The target is a eukaryotic BolA-like protein: MQAAIEQKLQALSPIHLEVKDFSDGCGKKFDVFIVSDVFDGKPLLERHRMVNSALSEEISEIHALTMKTWTRPQWNSFMKN

The starting antibody Fv, numbered sequentially along each chain: VH: QVQLQESGPGLVKPSETLSLTCTVSGFSSTSISIHWVRQAPGKGLEWLGVIDLEGDTLYNTPFTSRLTISVDTSKNQFSLKLSSVTAADTAVYYCARERDTSLDHWGQGTLVTVSS VL: EIVLTQSPDFQSVTPKEKVTITCRASQSVYIMLHWYQQKPDQSPKLLIKHASTLQSGIPSRFSGSGSGTDFTLTINSLEAEDAATYYCQQGTQLPLTFGQGTKLEIK

This is the structural model for those sequences.
Amino acid sequence: MQAAIEQKLQALSPIHLEVKDFSDGCGKKFDVFIVSDVFDGKPLLERHRMVNSALSEEISEIHALTMKTWTRPQWNSFMKN
Amino acid sequence: QVQLQESGPGLVKPSETLSLTCTVSGFSSTSISIHWVRQAPGKGLEWLGVIDLEGDTLYNTPFTSRLTISVDTSKNQFSLKLSSVTAADTAVYYCARERDTSLDHWGQGTLVTVSS
Amino acid sequence: EIVLTQSPDFQSVTPKEKVTITCRASQSVYIMLHWYQQKPDQSPKLLIKHASTLQSGIPSRFSGSGSGTDFTLTINSLEAEDAATYYCQQGTQLPLTFGQGTKLEIK
């Protein structure tokens, strides 16, 4: 499932993409870190909706999904640290 | 310049519904979200929920059964309703605009007192 | 839920001194940590966004630092008008959460 998530999130044109699998006996669990210019000027709620929509087929099989959705300036600021 | 102003009744009886309006002006973006935050007297800030222009919402977990946030884009108004109120819901209620995960513009706040 | 813990809860400070307030997150918030000032009977005002970026119109005596879980707000020469309560807020995920606040008083 991790590879399918990575493939589907390419629709958001990521500058950086990191998918971590934390799945256990209780179900599939993933943490997504995605950086994309498509998030520029968008509120956090809209960014999360964009990710969920890209994963519309996978989301029903995922027990827990957490995410960080950053713009290029946020990413650049973090990398400078 | 974005400006926000909360309005509503200052007094609400227990078990009734608290109803507030946030009027927003000065924004030129087609992508805006409004957060609701409250502050009980002498206490800290408590995040209640968020709404965007498409009407999508997310509520803080303790409030999911009692809270409704809505938008009327024709009037640039965002509304909050909190049902079944108790004295614990007495607070100053703020609306605020999000920019890149921070809340950069806040209304002046409106005090709502829950009392019989 | 991400819990933010501020230190100290309260501080009484002499004008012109350097003041440091800390915020610790229960898990990494990277640089998505923001600072607000709230004076009595006023709404919160954004001071610092993304850990260290000064909001437009905020005096340069305010600065922020940190990333991950440990963050600091610094006031480099306290002025009387800086008497207020200060809050940190994380913006990595919804629900947004705030620290419990740090109240500064002027001696």
């Amino acid at each position: 499932m991790q590879a399918a998530i990575e493939q589907k999130l390419q629709a958001l044109s990521p500058i950086h993409l990191e998918v971590k699998d934390f799945s256990d006996g209780c179900g599939k669990k993933f943490d997504v870190f995605i950086v994309s210019d498509v998030f520029d000027g968008k509120p956090l709620l809209e960014r999360h909706r964009m990710v969920n929509s890209a994963l519309s087929e996978e989301i029903s099989e995922i027990h827990a999904l957490t995410m960080k959705t950053w713009t290029r300036p946020q990413w650049n600021s973090f990398m400078k640290n | 310049q974005v400006q926000l102003q909360e309005s509503g009744p200052g007094l609400v009886k227990p078990s009734e519904t608290l109803s507030l309006t946030c009027t927003v002006s000065g924004f030129s973006s087609t992508s805006i979200s409004i957060h609701w935050v409250r502050q009980a007297p002498g206490k800290g800030l408590e995040w209640l929920g968020v709404i965007d222009l498409e009407g999508d919402t997310l509520y803080n977990t303790p409030f999911t059964s009692r809270l409704t946030i809505s938008v009327d884009t024709s009037k640039n108004q965002f509304s909050l309703k909190l049902s079944s109120v108790t004295a614990a819901d007495t607070a100053v209620y703020y609306c605020a605009r999000e920019r890149d995960t921070s809340l950069d513009h806040w209304g002046q706040g409106t005090l709502v007192t829950v009392s019989s | 839920e991400i819990v933010l813990t501020q230190s100290p809860d309260f501080q009484s400070v002499t004008p012109k001194e350097k003041v440091t307030i800390t915020c610790r997150a229960s898990q990494s918030v990277y640089i998505m940590l923001h600072w607000y000032q709230q004076k009595p009977d006023q709404s919160p005002k954004l001071l610092i966004k993304h850990a260290s970026t000064l909001q437009s119109g905020i005096p340069s005596r305010f600065s922020g630092s940190g990333s991950g879980t440990d963050f600091t707000l610094t006031i480099n020469s306290l002025e009387a008008e800086d008497a207020a309560t200060y809050y940190c807020q994380q913006g990595t995920q919804l629900p947004l959460t705030f620290g419990q606040g740090t109240k500064l008083e002027i001696k």

All structures and binding effects here are predicted from modelled interfaces, not measured.

Problem: Heavy-chain D52, in CDR-H2, touches target L45 and forms a salt bridge with target R49. Is binding impaired by D52→L?

Solution: No, it is predicted to be preserved, and the starting design remains the baseline. Leucine loses the salt bridge but lies against target P43, L45 and E46. Heavy-chain L58 also reaches target L45, while heavy-chain E54 nears the like-charged target E46. Added packing may offset the poorer electrostatics.

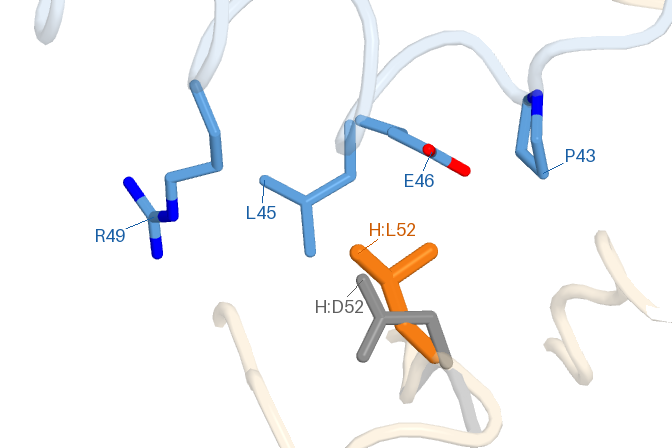
Heavy-chain D52→L with target P43, L45, E46 and R49, showing the old side chain in gray, the new in orange and the target in blue. In every panel, a dashed line is a polar contact in that particular model; some don't hold up in repeat predictions, and the text doesn't count them.

Problem: Heavy-chain S33 touches target P43, heavy-chain D100 pairs with target R47, and light-chain M32 rests on target W70 and Q74. With heavy-chain S33→W + heavy-chain D100→W + light-chain M32→I, does the binder become less sticky?

Solution: Yes, it is predicted to be far less sticky. No reliable bound arrangement emerges. The tryptophans may crowd the interface, but no replacement can be blamed alone.

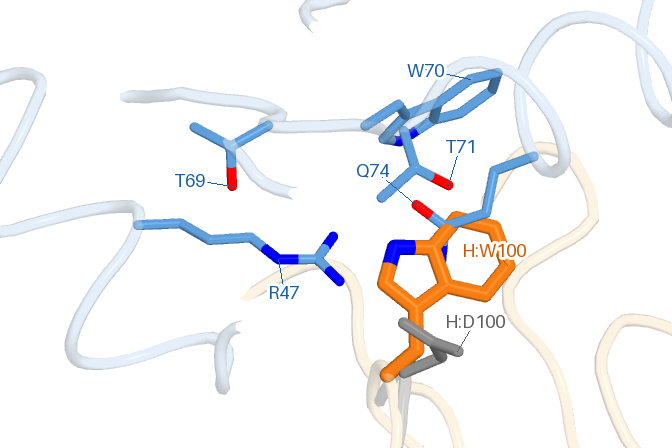
Heavy-chain D100→W, overlaid on the baseline pose, with target R47, W70 and Q74.

Problem: Light-chain L94, in CDR-L3, sits against target L44. Does L94→D enhance binding?

Solution: No, it sharply reduces predicted binding, and the antibody's placement becomes uncertain. Aspartate probably pays heavily for shedding water beside a hydrophobic leucine.

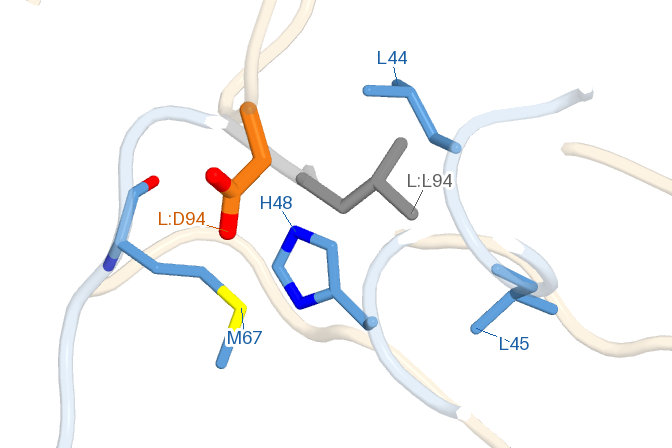
Light-chain L94→D with target L44, L45, H48 and M67.

Problem: Heavy-chain E98, in CDR-H3, contacts target P43 and L44 and hydrogen-bonds to the L44 backbone. If the baseline acquires E98→K, which way does binding move?

Solution: Far downward, the prediction says, with no dependable complex to inspect. Glutamate can accept a hydrogen bond from a backbone NH and the lysine side chain cannot, which may explain the loss.

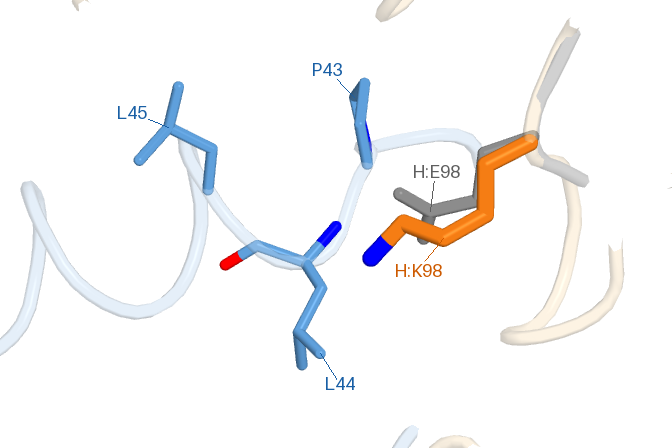
Heavy-chain E98→K, overlaid on the baseline pose, with target P43, L44 and L45.

Problem: Heavy-chain S33, in CDR-H1, lies against target P43. Which bin fits S33→L: stronger binder, weaker binder or no change?

Solution: A much weaker binder is predicted. Its position on the target is unresolved, but the space beside the proline is plausibly too tight for leucine.

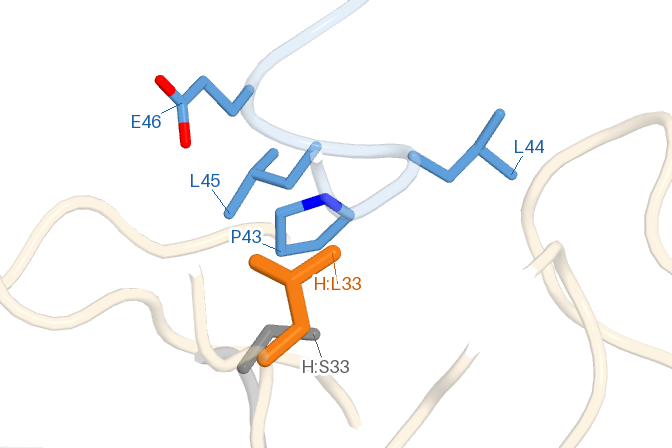
Heavy-chain S33→L, overlaid on the baseline pose, with target P43 through E46.

Problem: Heavy-chain D52 and E54 both form salt bridges with target R49, and light-chain M32 contacts target W70 and Q74. Is heavy-chain D52→W + heavy-chain E54→Y + light-chain M32→N an upgrade?

Solution: No, it is a large predicted downgrade, without a trustworthy binding mode. Trading acids for bulky rings near the arginine may hurt, as may losing methionine's packing.

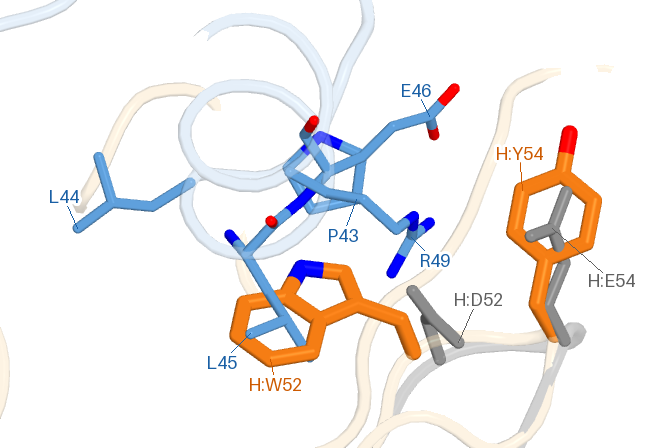
Heavy-chain D52→W + E54→Y, overlaid on the baseline pose, with target L45, E46 and R49.

Problem: Heavy-chain I32 grazes target P43, heavy-chain S33 rests on that proline, and heavy-chain E54 pairs with target R49. Is binding impaired by heavy-chain I32→Y + S33→A + E54→D?

Solution: Yes, it is predicted to be impaired. The modelled contacts are too uncertain to show why, or which replacement matters.

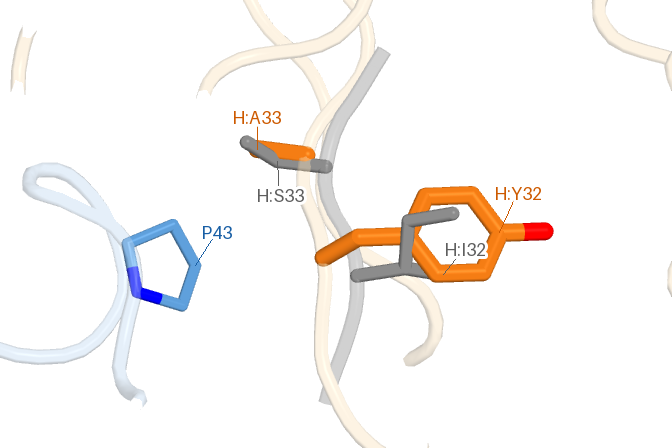
Heavy-chain I32→Y + S33→A with target P43.

Problem: Heavy-chain E98 holds the target L44 backbone, heavy-chain D100 pairs with target R47, and light-chain M32 meets target W70 and Q74. Does heavy-chain E98→M + heavy-chain D100→Y + light-chain M32→Y make the binder less sticky?

Solution: Yes, far less sticky by prediction, and it finds no settled position. Removing both CDR-H3 acids probably sacrifices their polar contacts, though the added bulk could also contribute.

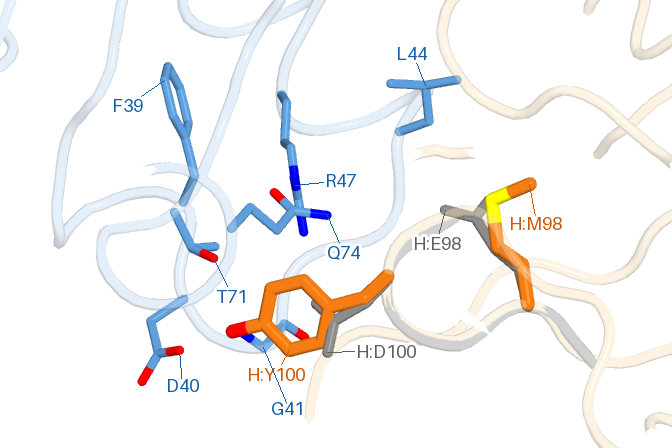
Heavy-chain E98→M + D100→Y, overlaid on the baseline pose, with target G41, L44, R47 and Q74.

Problem: Heavy-chain I32 and V50 only brush target P43 and L45, respectively, while light-chain Y30, in CDR-L1, lies against target K68, W70 and F78. Does heavy-chain I32→N + heavy-chain V50→Y + light-chain Y30→I enhance binding?

Solution: No, computed binding falls steeply, and no convincing complex forms. Losing a ring beside the target's aromatic residues is one possible cause, untested on its own.

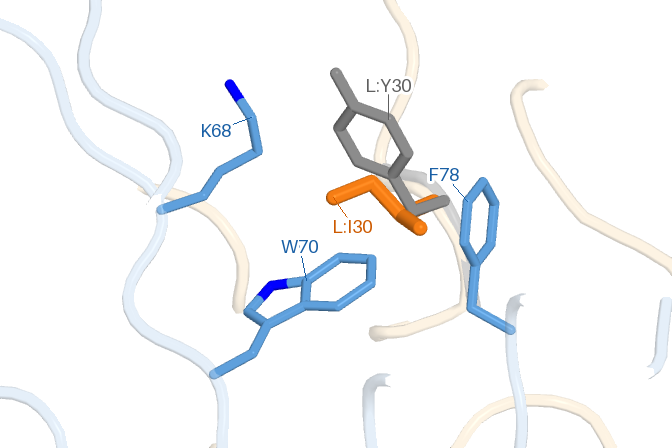
Light-chain Y30→I, overlaid on the baseline pose, with target K68, W70 and F78.

Problem: Heavy-chain S31 hydrogen-bonds to target E46, while heavy-chain E54 and D100 pair with target R49 and R47, respectively. Where would heavy-chain S31→F + E54→D + D100→G move binding?

Solution: A long way downward, according to the prediction. The bound geometry is unclear, but disturbing several polar contacts together is a plausible cause.

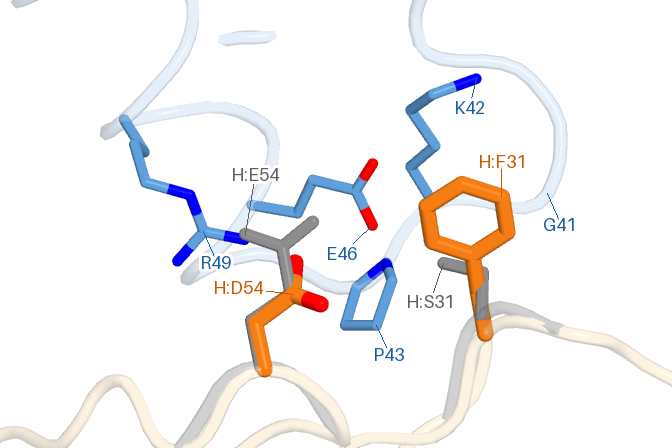
Heavy-chain S31→F + E54→D, overlaid on the baseline pose, with target P43, E46 and R49.

Problem: Light-chain H50, in CDR-L2, hydrogen-bonds to target Q74, while heavy-chain R99 and light-chain P95 make no lasting target contact. Does heavy-chain R99→S + light-chain H50→W + light-chain P95→Y belong under stronger, weaker or unchanged?

Solution: Much stronger in the prediction, so this variant becomes the baseline. Tryptophan spreads across target P73, Q74 and S77, and light-chain L94 gains contact with target H48. The broad ring may suit this helical surface, although the other replacements, still away from the target, could help by reshaping their loops.

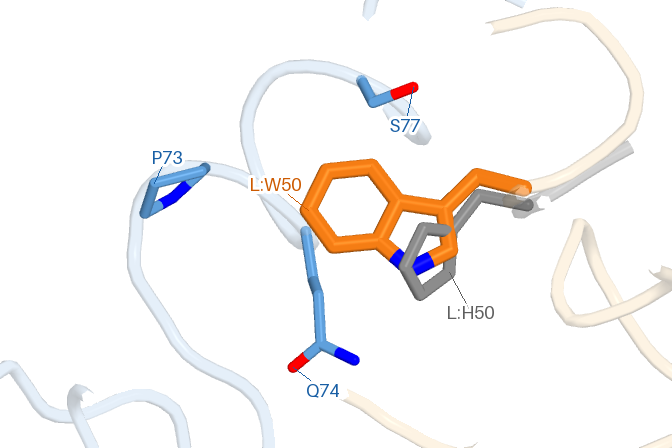
Light-chain H50→W with target P73, Q74 and S77.

Problem: Light-chain L94 now nestles against target L44, L45 and H48. Is L94→A an upgrade over the baseline?

Solution: No, it is a predicted downgrade. Alanine reaches only target L45. Together with the aspartate result, this suggests that the site needs both hydrophobicity and enough length.

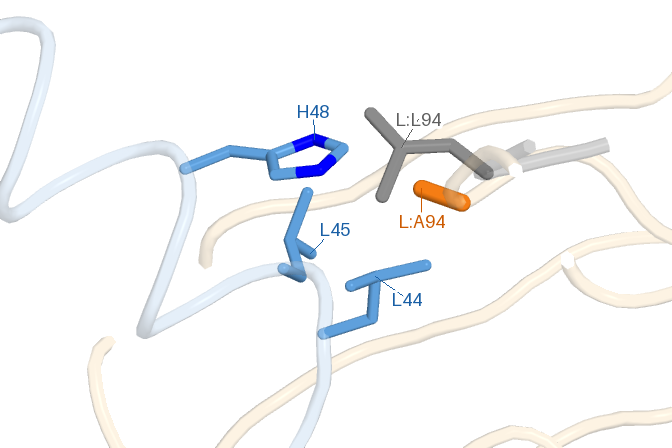
Light-chain L94→A with target L44, L45 and H48.

Problem: Heavy-chain S31 hydrogen-bonds to target E46, heavy-chain E54 now leans on target R49, and light-chain W50 covers target P73, Q74 and S77. Is binding impaired by heavy-chain S31→G + heavy-chain E54→D + light-chain W50→H?

Solution: Yes, severe impairment is predicted. Glycine loses the hydrogen bond and only skims target G41, P43 and E46. Histidine touches just target Q74, hydrogen-bonding to it. Aspartate forms a salt bridge with target R49, apparently too little to repay those losses.

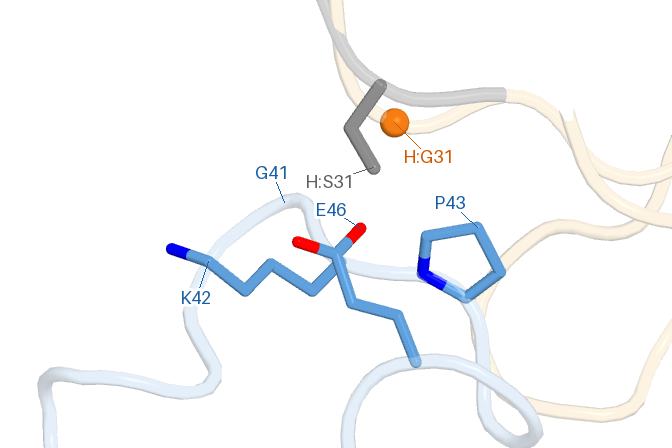
Heavy-chain S31→G with target G41, K42, P43 and E46.

Problem: Light-chain T92, in CDR-L3, has no consistent contact with the target. With T92→E, does the binder become less sticky?

Solution: No, it is predicted to become stickier, and the replacement joins the baseline. Glutamate lightly touches target L44 and K68. Attraction to the lysine may help, but no salt bridge appears and such faint contacts leave the reason open.

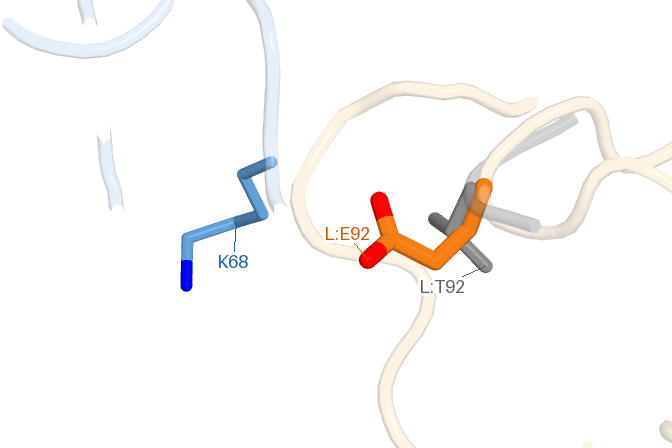
Light-chain T92→E with target K68.

Problem: Heavy-chain S33 contacts target P43, light-chain Q55 has no regular target partner, and light-chain G91 grazes target L44. Does heavy-chain S33→A + light-chain Q55→E + light-chain G91→T enhance binding?

Solution: No, predicted binding is essentially unaltered, so the baseline stays. Contacts at the replaced positions are unchanged. Heavy-chain D100 gains hydrogen bonds with target G41 and Q74, while light-chain Y30 and W50 lose target F78 and S77, respectively. These shifts may cancel out.

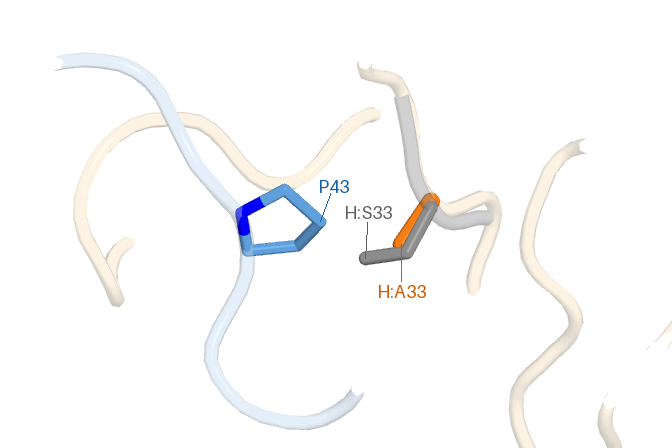
Heavy-chain S33→A with target P43.

Problem: Suppose the baseline acquires only heavy-chain S33→A, where serine meets target P43. Which direction would binding move?

Solution: Probably nowhere: the prediction stays about flat, and the baseline keeps serine. Alanine also rests on the proline. Given the leucine result, small size seems to matter more here than the hydroxyl.

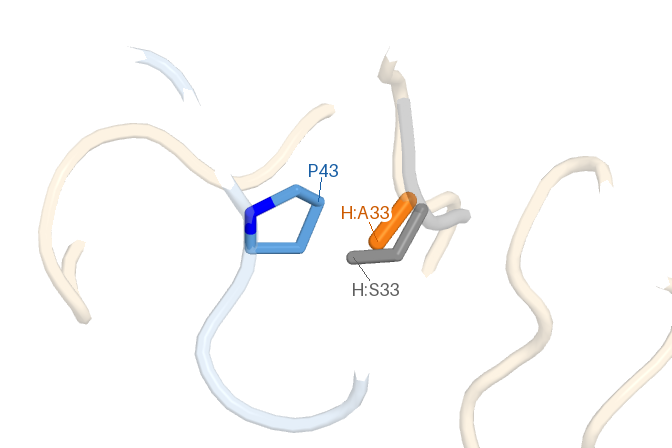
Heavy-chain S33→A beside target P43.

Problem: Heavy-chain D52 pairs with target R49, heavy-chain E98 engages target P43 and the L44 backbone, and light-chain W50 covers target P73, Q74 and S77. Is heavy-chain D52→R + heavy-chain E98→Y + light-chain W50→S stronger, weaker or unchanged?

Solution: Far weaker by prediction, with no well-defined placement. Repulsion between arginines, a lost backbone hydrogen bond and reduced packing could each contribute.

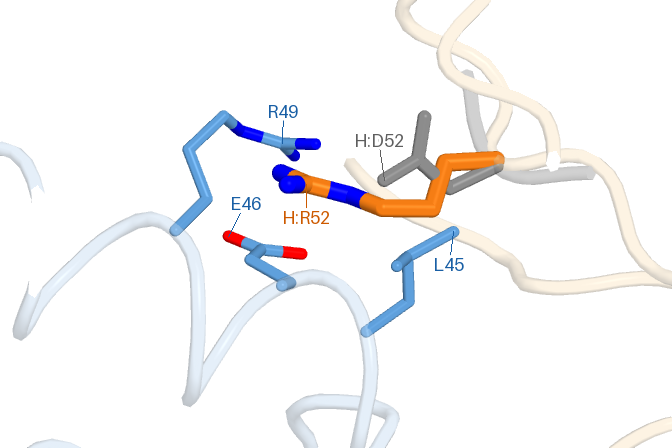
Heavy-chain D52→R, overlaid on the baseline pose, with target L45, E46 and R49.

Problem: Heavy-chain I32 brushes target P43, heavy-chain S33 sits against it, and light-chain G91 skims target L44. Is heavy-chain I32→Y + heavy-chain S33→A + light-chain G91→T an upgrade?

Solution: Yes, it is a predicted upgrade and becomes the baseline. The new residues touch the target much as the old ones do. Elsewhere, heavy-chain E54 trades packing for a salt bridge with target R49, heavy-chain T101 hydrogen-bonds to target Q74, and light-chain E92 settles against target K68. Heavy-chain D100 loses its bridge to target R47, and light-chain W50 leaves target S77.

The benefit seems indirect, and no variant isolates its source. The same heavy-chain pair lowers predicted binding when combined with heavy-chain E54→D in the starting design, so context appears to matter.

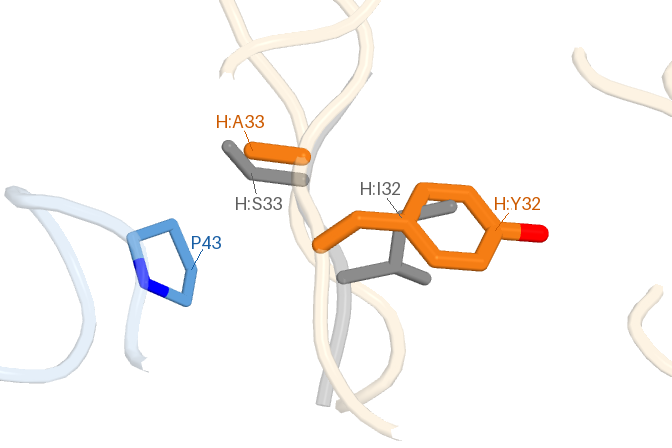
Heavy-chain I32→Y + S33→A with target P43.

The best design carries heavy-chain I32→Y + S33→A + R99→S and light-chain H50→W + G91→T + T92→E + P95→Y. It is predicted to bind far better than the starting design, through a confidently modelled interface.

Its sequence: VH: QVQLQESGPGLVKPSETLSLTCTVSGFSSTSYAIHWVRQAPGKGLEWLGVIDLEGDTLYNTPFTSRLTISVDTSKNQFSLKLSSVTAADTAVYYCARESDTSLDHWGQGTLVTVSS VL: EIVLTQSPDFQSVTPKEKVTITCRASQSVYIMLHWYQQKPDQSPKLLIKWASTLQSGIPSRFSGSGSGTDFTLTINSLEAEDAATYYCQQTEQLYLTFGQGTKLEIK

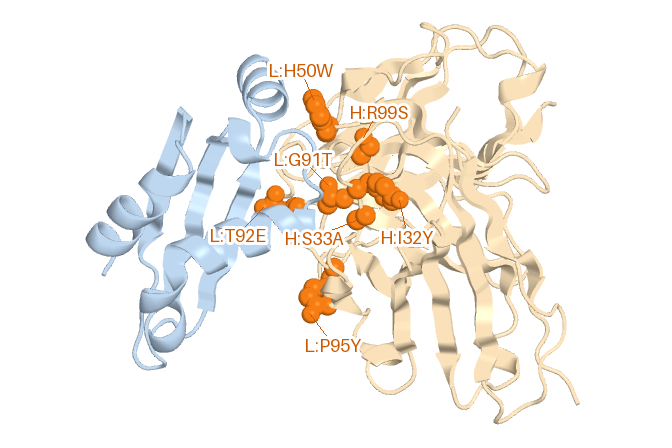
The whole final complex, with the target pale blue, the binder pale orange and side chains that differ from the start as orange spheres.

On the heavy chain, the predictions favor polar partners for the target's P43 to R49 stretch. Acids at heavy-chain 52, 54 and 56 face target R49, although leucine is tolerated at 52. Heavy-chain S31 offers a hydrogen bond to target E46, and heavy-chain E98 holds the target L44 backbone. Heavy-chain 33 does best with a small side chain, serine or alanine, against target P43.

On the light chain, they favor aromatic and hydrophobic packing. Light-chain Y30, I31 and M32 gather around target W70, light-chain W50 covers target P73 and Q74, and light-chain L94 fills the patch at target L44, L45 and H48. Glutamate at light-chain 92, near target K68, is also favored.

The clearest predicted choices to avoid are bulk at heavy-chain 33, lysine at heavy-chain 98, and a small or acidic side chain at light-chain 94. Replacing several established contact residues at once also tends to lower predicted binding.